Biochemist: The target is the small subunit of anthranilate 1,2-dioxygenase from Pseudomonadota.

Target sequence: MKPTPSPFPPELTREIATLYEDYAAVVDSCNLEEWPGYFTDDCLYRVIPRENYDAGLSHATIYCEGIGMVRDRAAATRDCTVYEPRYLRHFLSGVRISKIESEVIHATGSFLVIESVSDMQPYVLLVGQYVDRIVAGPDGMKFKERSCVYDNYRIFNSLVFPV

Starting minibinder: GNEIKKVKVIETEKGGYLIMILFEDDDDDDDVEILLIEIYIFPDGDAIITITYRDKDGRIRTITIRIEAN

In silico complex, binder last:
């Protein structure tokens, strides 16, 4: 069996990669007023362990159904401090479109999030893959679904911030 | 023990509540340790509860429970 992904326009893949980078910059800068704007009204956002995702389970570490829950998480997270000041840095790679179906763009991309806190070496907060459904609208591309599928077997209890 | 580190409660945009309970992670690895409980309560009384914990093998597990008011 041979893989037959149709080539998609390079411009579209570049637009999706830009969306991923812009999103990451917003989250890395803790700009949680802008974060919900990346989602549609009827979105699904979740941060889910690989084992649960592969098994088709809905059990997620972070689960937001609809833009209201995304906005509520942004508000709660803005005021919720678990550690002293810290820096987050997303590294993204391998953004690709897997299919386009009924004007929904299915895309994936690898993520690595490094956290730096005082008195510690930088460490991997989370590593995994975004599995996304993206739609174009008058205000640009937005996530209808973003599943942050993480590979970590162990995580810190500070995993309440957007990924 | 597994002490509470922080509790955050907000009123949601639509008039429900989001309750976040963060626990100290003391890594006493003989028992299951709860790390985070989130309770999202909708205005109609439905709720979504997410419990994140470390099992006896040190793996992070999460459970999402949906509760309907009726």
């Amino acid at each position: 069996m041979k893989p037959t992904p149709s080539p998609f326009p390079p411009e579209l893949t570049r637009e999706i990669a830009t969306l991923y980078e812009d999103y990451a910059a917003v989250v890395d800068s803790c700009n949680l007023e802008e974060w919900p704007g990346y989602f549609t009204d009827d979105c699904l956002y979740r941060v889910i362990p690989r084992e649960n995702y592969d098994a088709g389970l809905s059990h997620a570490t972070i689960y937001c159904e609809g833009i209201g829950m995304v906005r509520d998480r942004a508000a709660a997270t803005r005021d919720c401090t678990v550690y002293e000041p810290r820096y987050l840095r997303h590294f993204l790679s391998g953004v690709r479109i897997s299919k386009i179906e009924s004007e929904v763009i299915h895309a994936t991309g690898s993520f690595l999030v490094i956290e730096s806190v005082s008195d510690m070496q930088p460490y991997v907060l989370l590593v995994g893959q975004y599995v996304d459904r993206i739609v174009a609208g008058p205000d640009g591309m937005k996530f209808k679904e973003r599943s942050c599928v993480y590979d970590n077997y162990r995580i810190f209890n500070s995993l309440v911030f957007p990924v | 023990g597994n002490e509470i580190k922080k509790v955050k409660v907000i009123e949601t945009e639509k008039g429900g509540y989001l309750i976040m309970i963060l626990f100290e992670d003391d890594d006493d690895d003989d028992d299951v340790e709860i790390l985070l409980i989130e309770i999202y309560i909708f205005p109609d009384g439905d709720a979504i509860i997410t419990i994140t914990y470390r099992d006896k093998d040190g793996r992070i597990r999460t459970i999402t429970i949906r509760i309907e008011a009726n």

All structures and binding effects here come from computation rather than measurement.

What does T12N/R66Y do to the binder?

Structural biologist: T12, on strand 1, rests against the target's D72. R66, on strand 5, lies against and hydrogen-bonds to the target's Y63 and forms a salt bridge with its E65. The pair is expected to reduce affinity sharply, and the variant cannot be placed reliably. Tyrosine cannot keep that salt bridge, which may contribute.

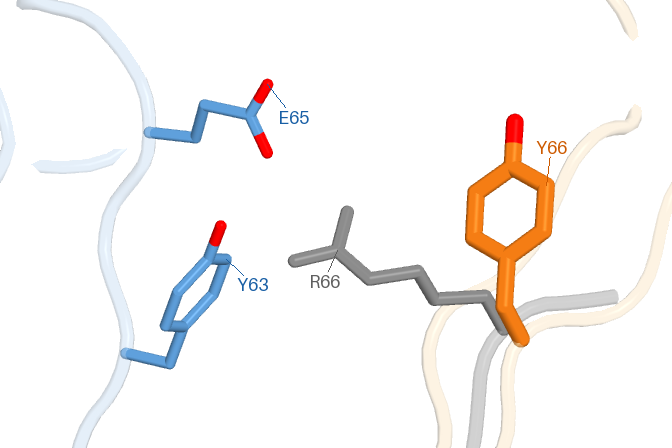
R66Y overlaid on the earlier pose near Y63 and E65, with the old side chain gray, the new one orange and target residues blue. Only one of the repeated predictions is pictured each time, with dashes for its possible hydrogen bonds; the text goes by what most predictions agree on, which may be fewer bonds.

Biochemist: And E13R/R66L?

Structural biologist: R66 changes along with E13, a loop residue whose side chain pairs with the target's R71 and whose backbone bonds to its D72. By the model, this variant is far less likely to bind, and its position is uncertain. Both edits remove salt bridges, so their shares cannot be separated.

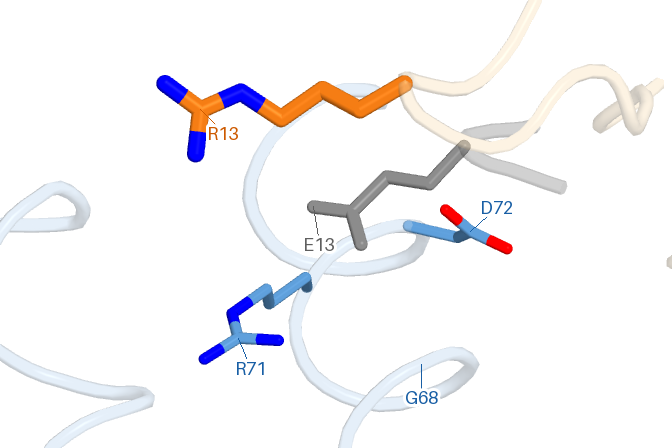
E13R beside the target's G68, R71 and D72.

Biochemist: What about F42L/R59L?

Structural biologist: F42, on strand 3, touches the target's M69. R59, on strand 5, pairs with the target's E51 and leans on its Y153. Affinity is expected to fall, and no dependable pose emerges. The smaller leucines may cover those surfaces less well.

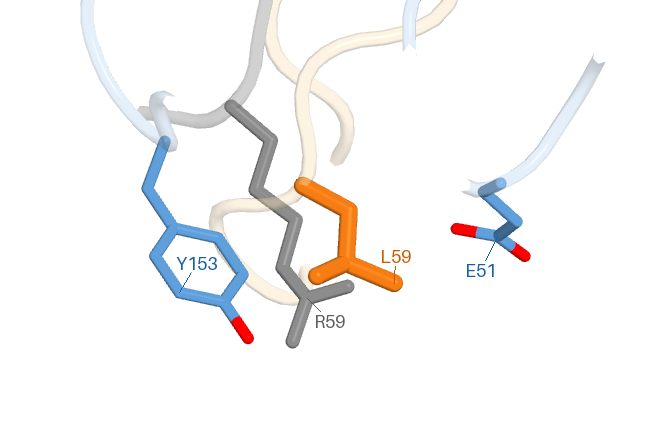
R59L near the target's E51 and Y153.

Biochemist: How does K8R/E13W fare?

Structural biologist: K8, on strand 1, forms a salt bridge with the target's D79, as E13 does with its R71. The model makes binding less likely and leaves the arrangement unresolved. Arginine keeps the charge at position 8, so the bulky tryptophan is a suspect, though an unproven one.

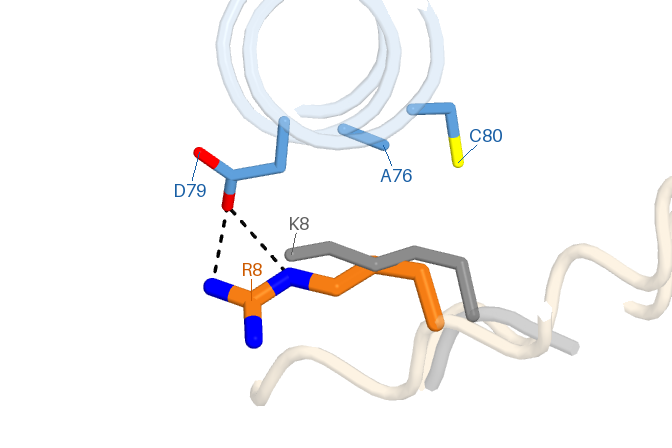
K8R with the target's A76, D79 and C80.

Biochemist: What happens with L35F/R59Y?

Structural biologist: L35, on strand 3, touches the target's N157, and R59 spans its E51 and Y153. Expected affinity is essentially unchanged. F35 still meets N157, while Y59 keeps the Y153 contact without the salt bridge. An aromatic ring may be an adequate substitute there.

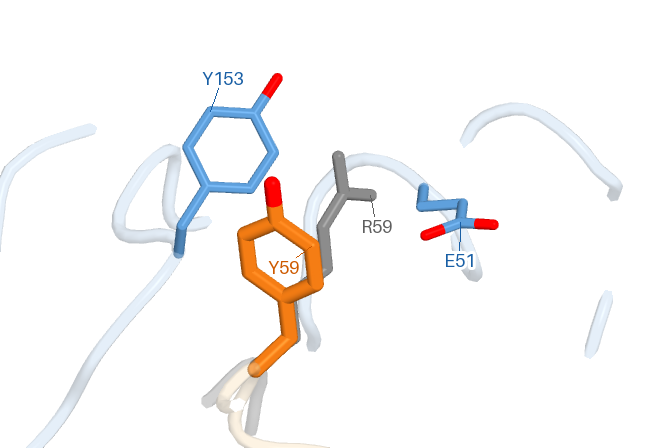
R59Y next to the target's E51 and Y153.

Biochemist: And T12S/T50Y?

Structural biologist: T12 contacts the target's D72, and T50, on strand 4, sits against its T61. A large drop in affinity is expected, with no trustworthy pose. Serine gives up a methyl group and tyrosine may crowd a site that held a small residue; either could matter.

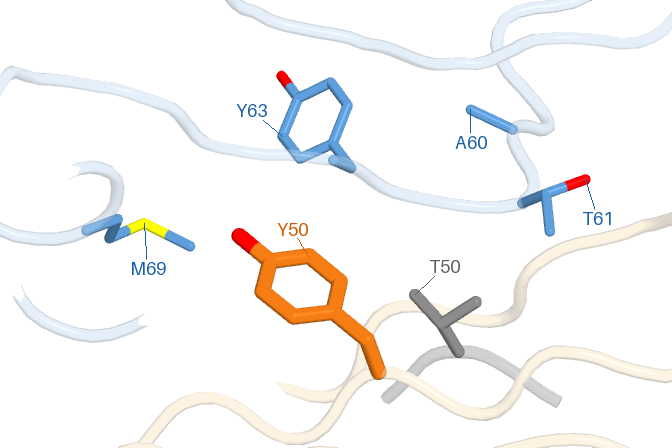
T50Y among the target's A60, T61, Y63 and M69.

Biochemist: What does T12I/R59E do?

Structural biologist: It replaces the threonine by the target's D72 and the arginine by its E51 and Y153. This variant is less likely to bind, by the model, which cannot settle where it sits. Glutamate could repel E51, though isoleucine also removes a hydroxyl near an acidic residue.

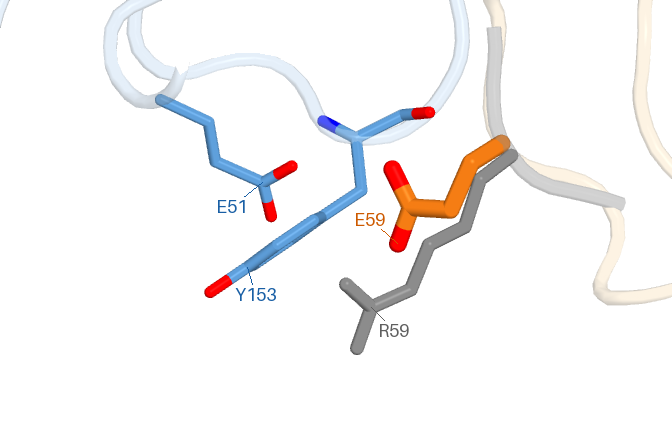
R59E overlaid on the earlier pose, near the target's E51 and Y153.

Biochemist: How about M20W/Y40M?

Structural biologist: M20, on strand 2, touches the target's V160. Y40, on strand 3, lies across the target's helical M69 and D72 and hydrogen-bonds to D72. These edits are expected to reduce affinity greatly, and the placement is unreliable. Methionine cannot reproduce the hydroxyl's bond, and tryptophan may be too large.

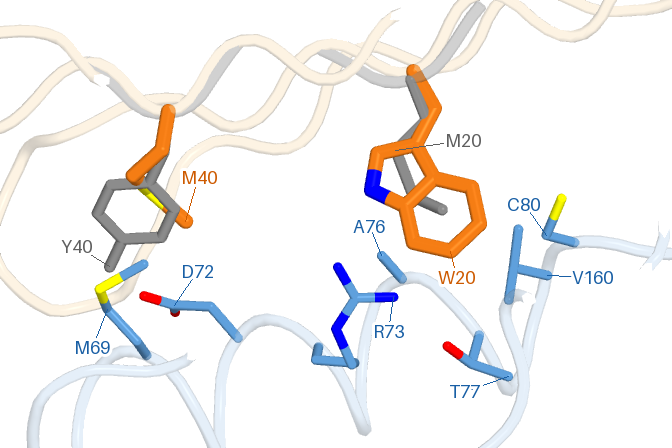
M20W/Y40M overlaid on the earlier pose, near the target's M69, D72, R73, A76 and V160.

Biochemist: What comes of E13R/L36F?

Structural biologist: E13 pairs with the target's R71, and L36, on strand 3, touches its V160. The model rates binding about as likely as before. R13 stays against R71 without a salt bridge, F36 meets the target's T61 and N157 instead, and the binder's K8 loses its bridge to D79. So E13R can be tolerated, which suggests R66L was the greater problem in their shared variant.

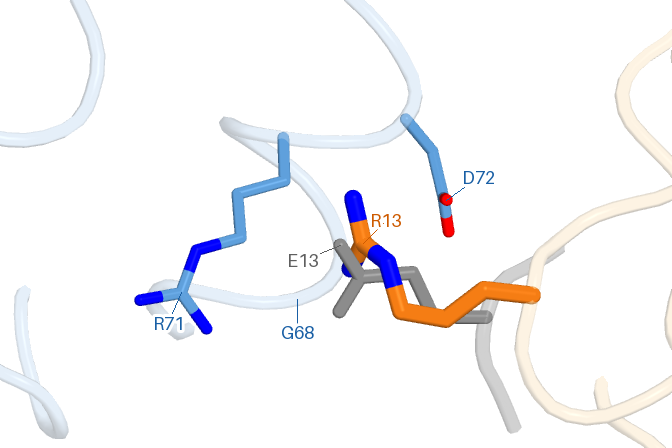
E13R alongside the target's G68, R71 and D72.

Biochemist: And I10G/R66I?

Structural biologist: I10, on strand 1, rests on the target's D72 and A76, while R66 engages its Y63 and E65. Lower affinity is expected, and the pose is in doubt. Glycine removes a side chain and tends to destabilize strands, while isoleucine loses R66's polar bonds. Both are plausible costs.

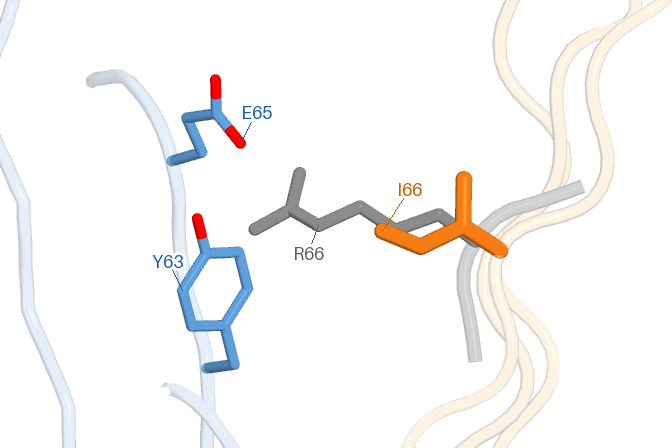
R66I overlaid on the earlier pose, beside the target's Y63 and E65.

Biochemist: What about I60T/T64M?

Structural biologist: Both are on strand 5. I60 bonds backbone to backbone with the target's Y153 and touches its R154 and I155. T64 hydrogen-bonds with the target's H59 and A60. The pair is expected to enhance affinity greatly and becomes the running best. T60 keeps the old contacts and adds a hydrogen bond to I155's backbone. M64 retains the backbone bond to H59 and spreads over the target's S58, H59 and Y63. The added hydroxyl and the longer nonpolar side chain could both help.

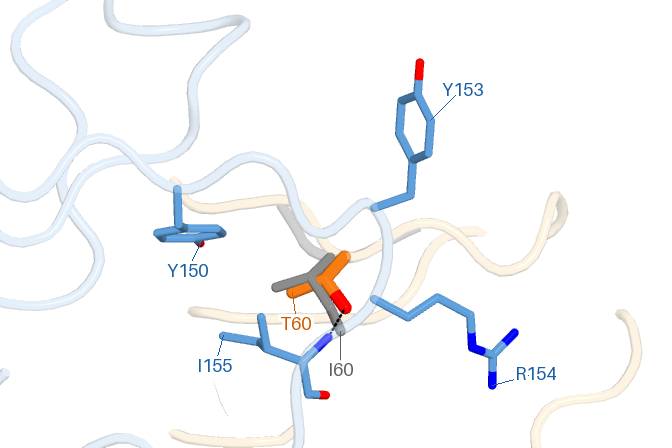
I60T with the target's Y153, R154 and I155.

Biochemist: On that background, what does E38R/R54E do?

Structural biologist: E38, on strand 3, forms a salt bridge with the target's R73. R54, on strand 4, lies against the target's similarly charged R154. By the model, binding becomes less likely. E54 gains a bridge to R154, but R38, despite bonding to the backbone of the target's T61 and L159, puts positive charge near R73. The binder's E13 also loses R71. The new repulsion may outweigh the new attraction.

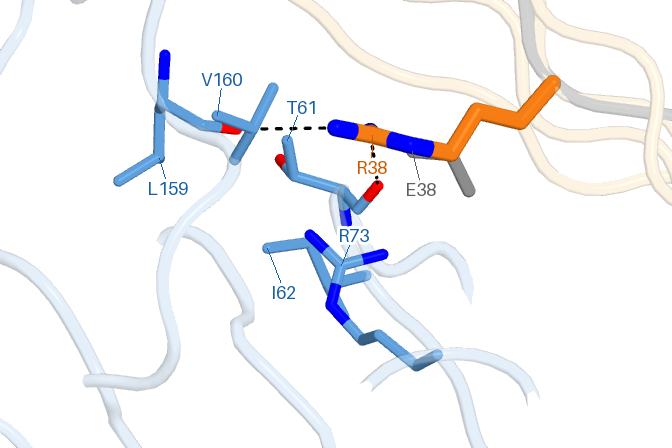
E38R near the target's T61, R73, L159 and V160.

Biochemist: And L18F/L22W?

Structural biologist: Both leucines are on strand 2, L18 just grazing the target's D72 and A76, and L22 hardly reaching its N157. Affinity is expected to rise, making this the running best. F18 settles against R73 and A76. W22 contacts the target's V82, Y83, N157 and V160 and hydrogen-bonds to N157's backbone. The binder's K5 also reaches Y83. The rings probably fill space the leucines left open, though neither can take sole credit.

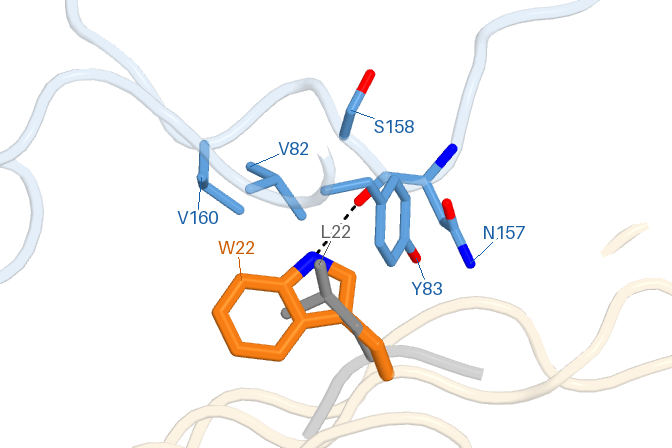
L22W among the target's V82, Y83, N157 and V160.

Biochemist: How does E38Q/T62V compare?

Structural biologist: E38 pairs with the target's R73. T62, on strand 5, touches the target's A60 and T61 and hydrogen-bonds with its N52 and T61. This variant is more likely to bind, by the model, and takes over as the running best. Q38 hydrogen-bonds to R73 and to T61's backbone, while V62 nestles against the target's P49, H59 and A60. An amide can both donate and accept hydrogen bonds without putting positive charge by R73, and valine may suit its fairly nonpolar surroundings. Either could explain the gain.

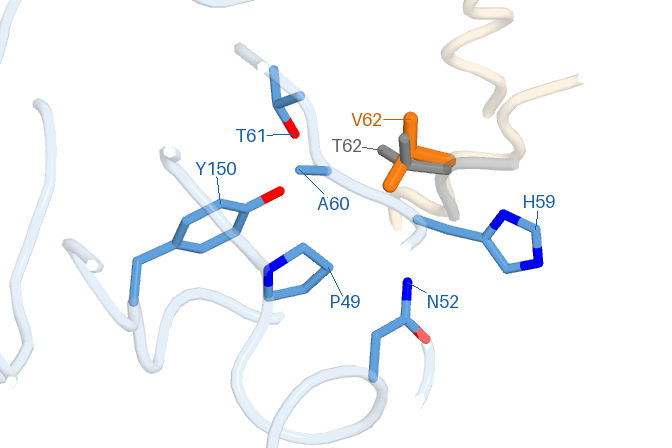
T62V with the target's P49, N52, H59, A60 and T61.

Biochemist: What happens with Y40D/F42L?

Structural biologist: Both binder rings cover the target's M69, and Y40 also bonds to its D72. The edits are expected to reduce affinity substantially. Both new residues still touch M69, but D40 loses the hydrogen bond and brings negative charge close to D72. The binder's E13 and R66 lose polar bonds too. Repulsion and the loss of aromatic surface are likely reasons.

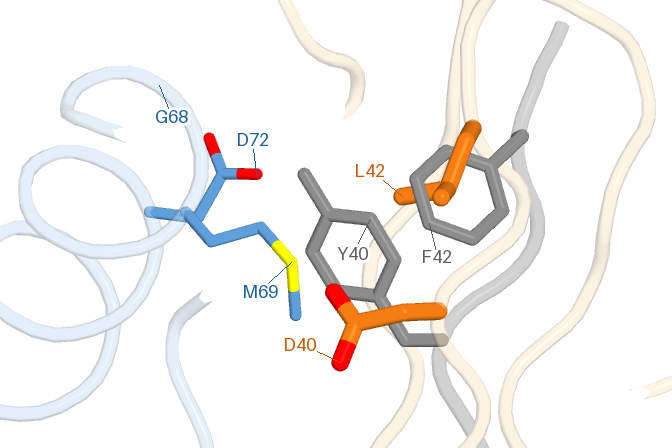
Y40D/F42L beside the target's G68, M69 and D72.

Biochemist: And E13R/R54A?

Structural biologist: E13 pairs with the target's R71, and R54 sits near its R154. No appreciable change in affinity is expected. R13 keeps the backbone bond to D72 but now has a like charge beside it in R71, while A54 makes no lasting contact. One repulsion may offset the removal of another, or both sites may matter little.

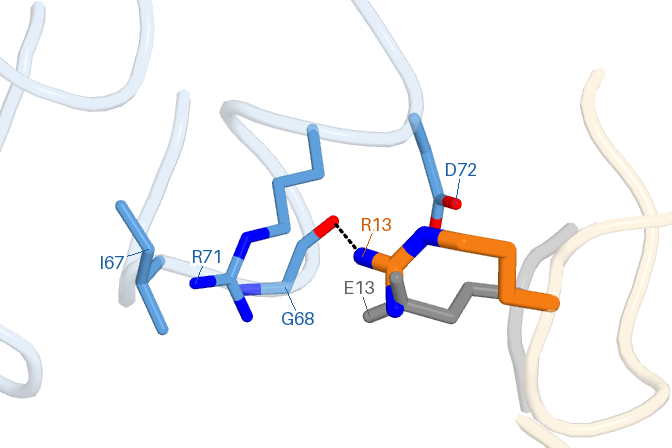
E13R near the target's I67, G68, R71 and D72.

Biochemist: What about K5L/R59W?

Structural biologist: K5, on strand 1, touches the target's Y83, and R59 engages its E51 and Y153. The model finds this about as likely to bind as the running best. L5 keeps Y83, and W59 keeps Y153 while giving up the salt bridge. As with tyrosine, a broad ring seems to suffice at position 59.

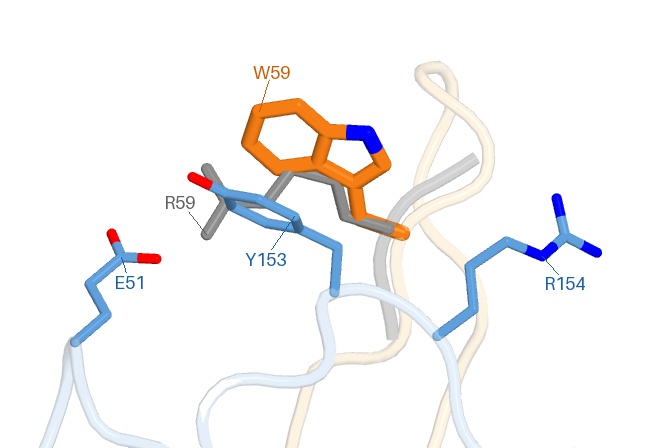
R59W next to the target's E51, Y153 and R154.

Biochemist: Which design comes out best overall?

Structural biologist: The one carrying L18F/L22W/E38Q/I60T/T62V/T64M. It is far more likely to bind than the start, by the model, and its interface is predicted with confidence.

Final sequence: GNEIKKVKVIETEKGGYFIMIWFEDDDDDDDVEILLIQIYIFPDGDAIITITYRDKDGRTRVIMIRIEAN

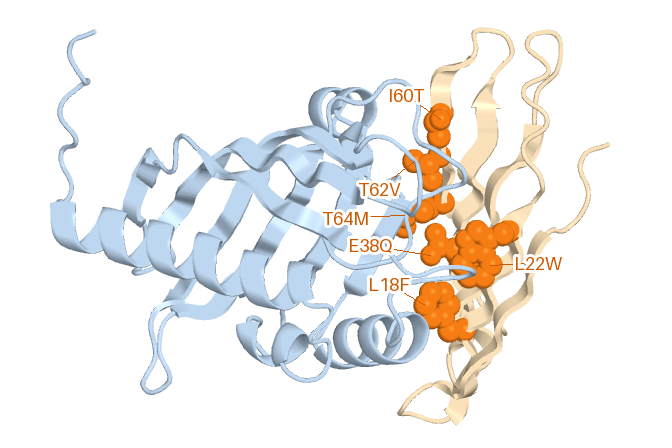
The final complex, with the target pale blue, the binder pale orange and side chains that differ from the start as orange spheres.

Biochemist: So what does this target want from a binder?

Structural biologist: Since the edits came in pairs, single-position preferences are inferences. On strand 5, the predictions favor threonine at 60 to bond with the target's I155 backbone, valine at 62 by its P49 and A60, and methionine at 64 across its H59 and Y63. They also favor aromatics at 18 and 22, facing the target's R73 and A76 and its patch around V82 and V160, and a neutral amide at 38 by R73.

They favor keeping the binder's Y40 and F42 over the target's M69, T12 by its D72, and R66 by its Y63 and E65, since every variant changing these lost predicted affinity. Position 59 appears to accept arginine or a large aromatic, and 13 tolerates arginine.

They disfavor variants with negative charge at 40 or 59, near the target's D72 or E51, positive charge at 38, glycine at 10, or bulky rings at 13, 20 or 50. Overall, the predictions favor filling open space and bonding to the target's backbone over simply adding salt bridges.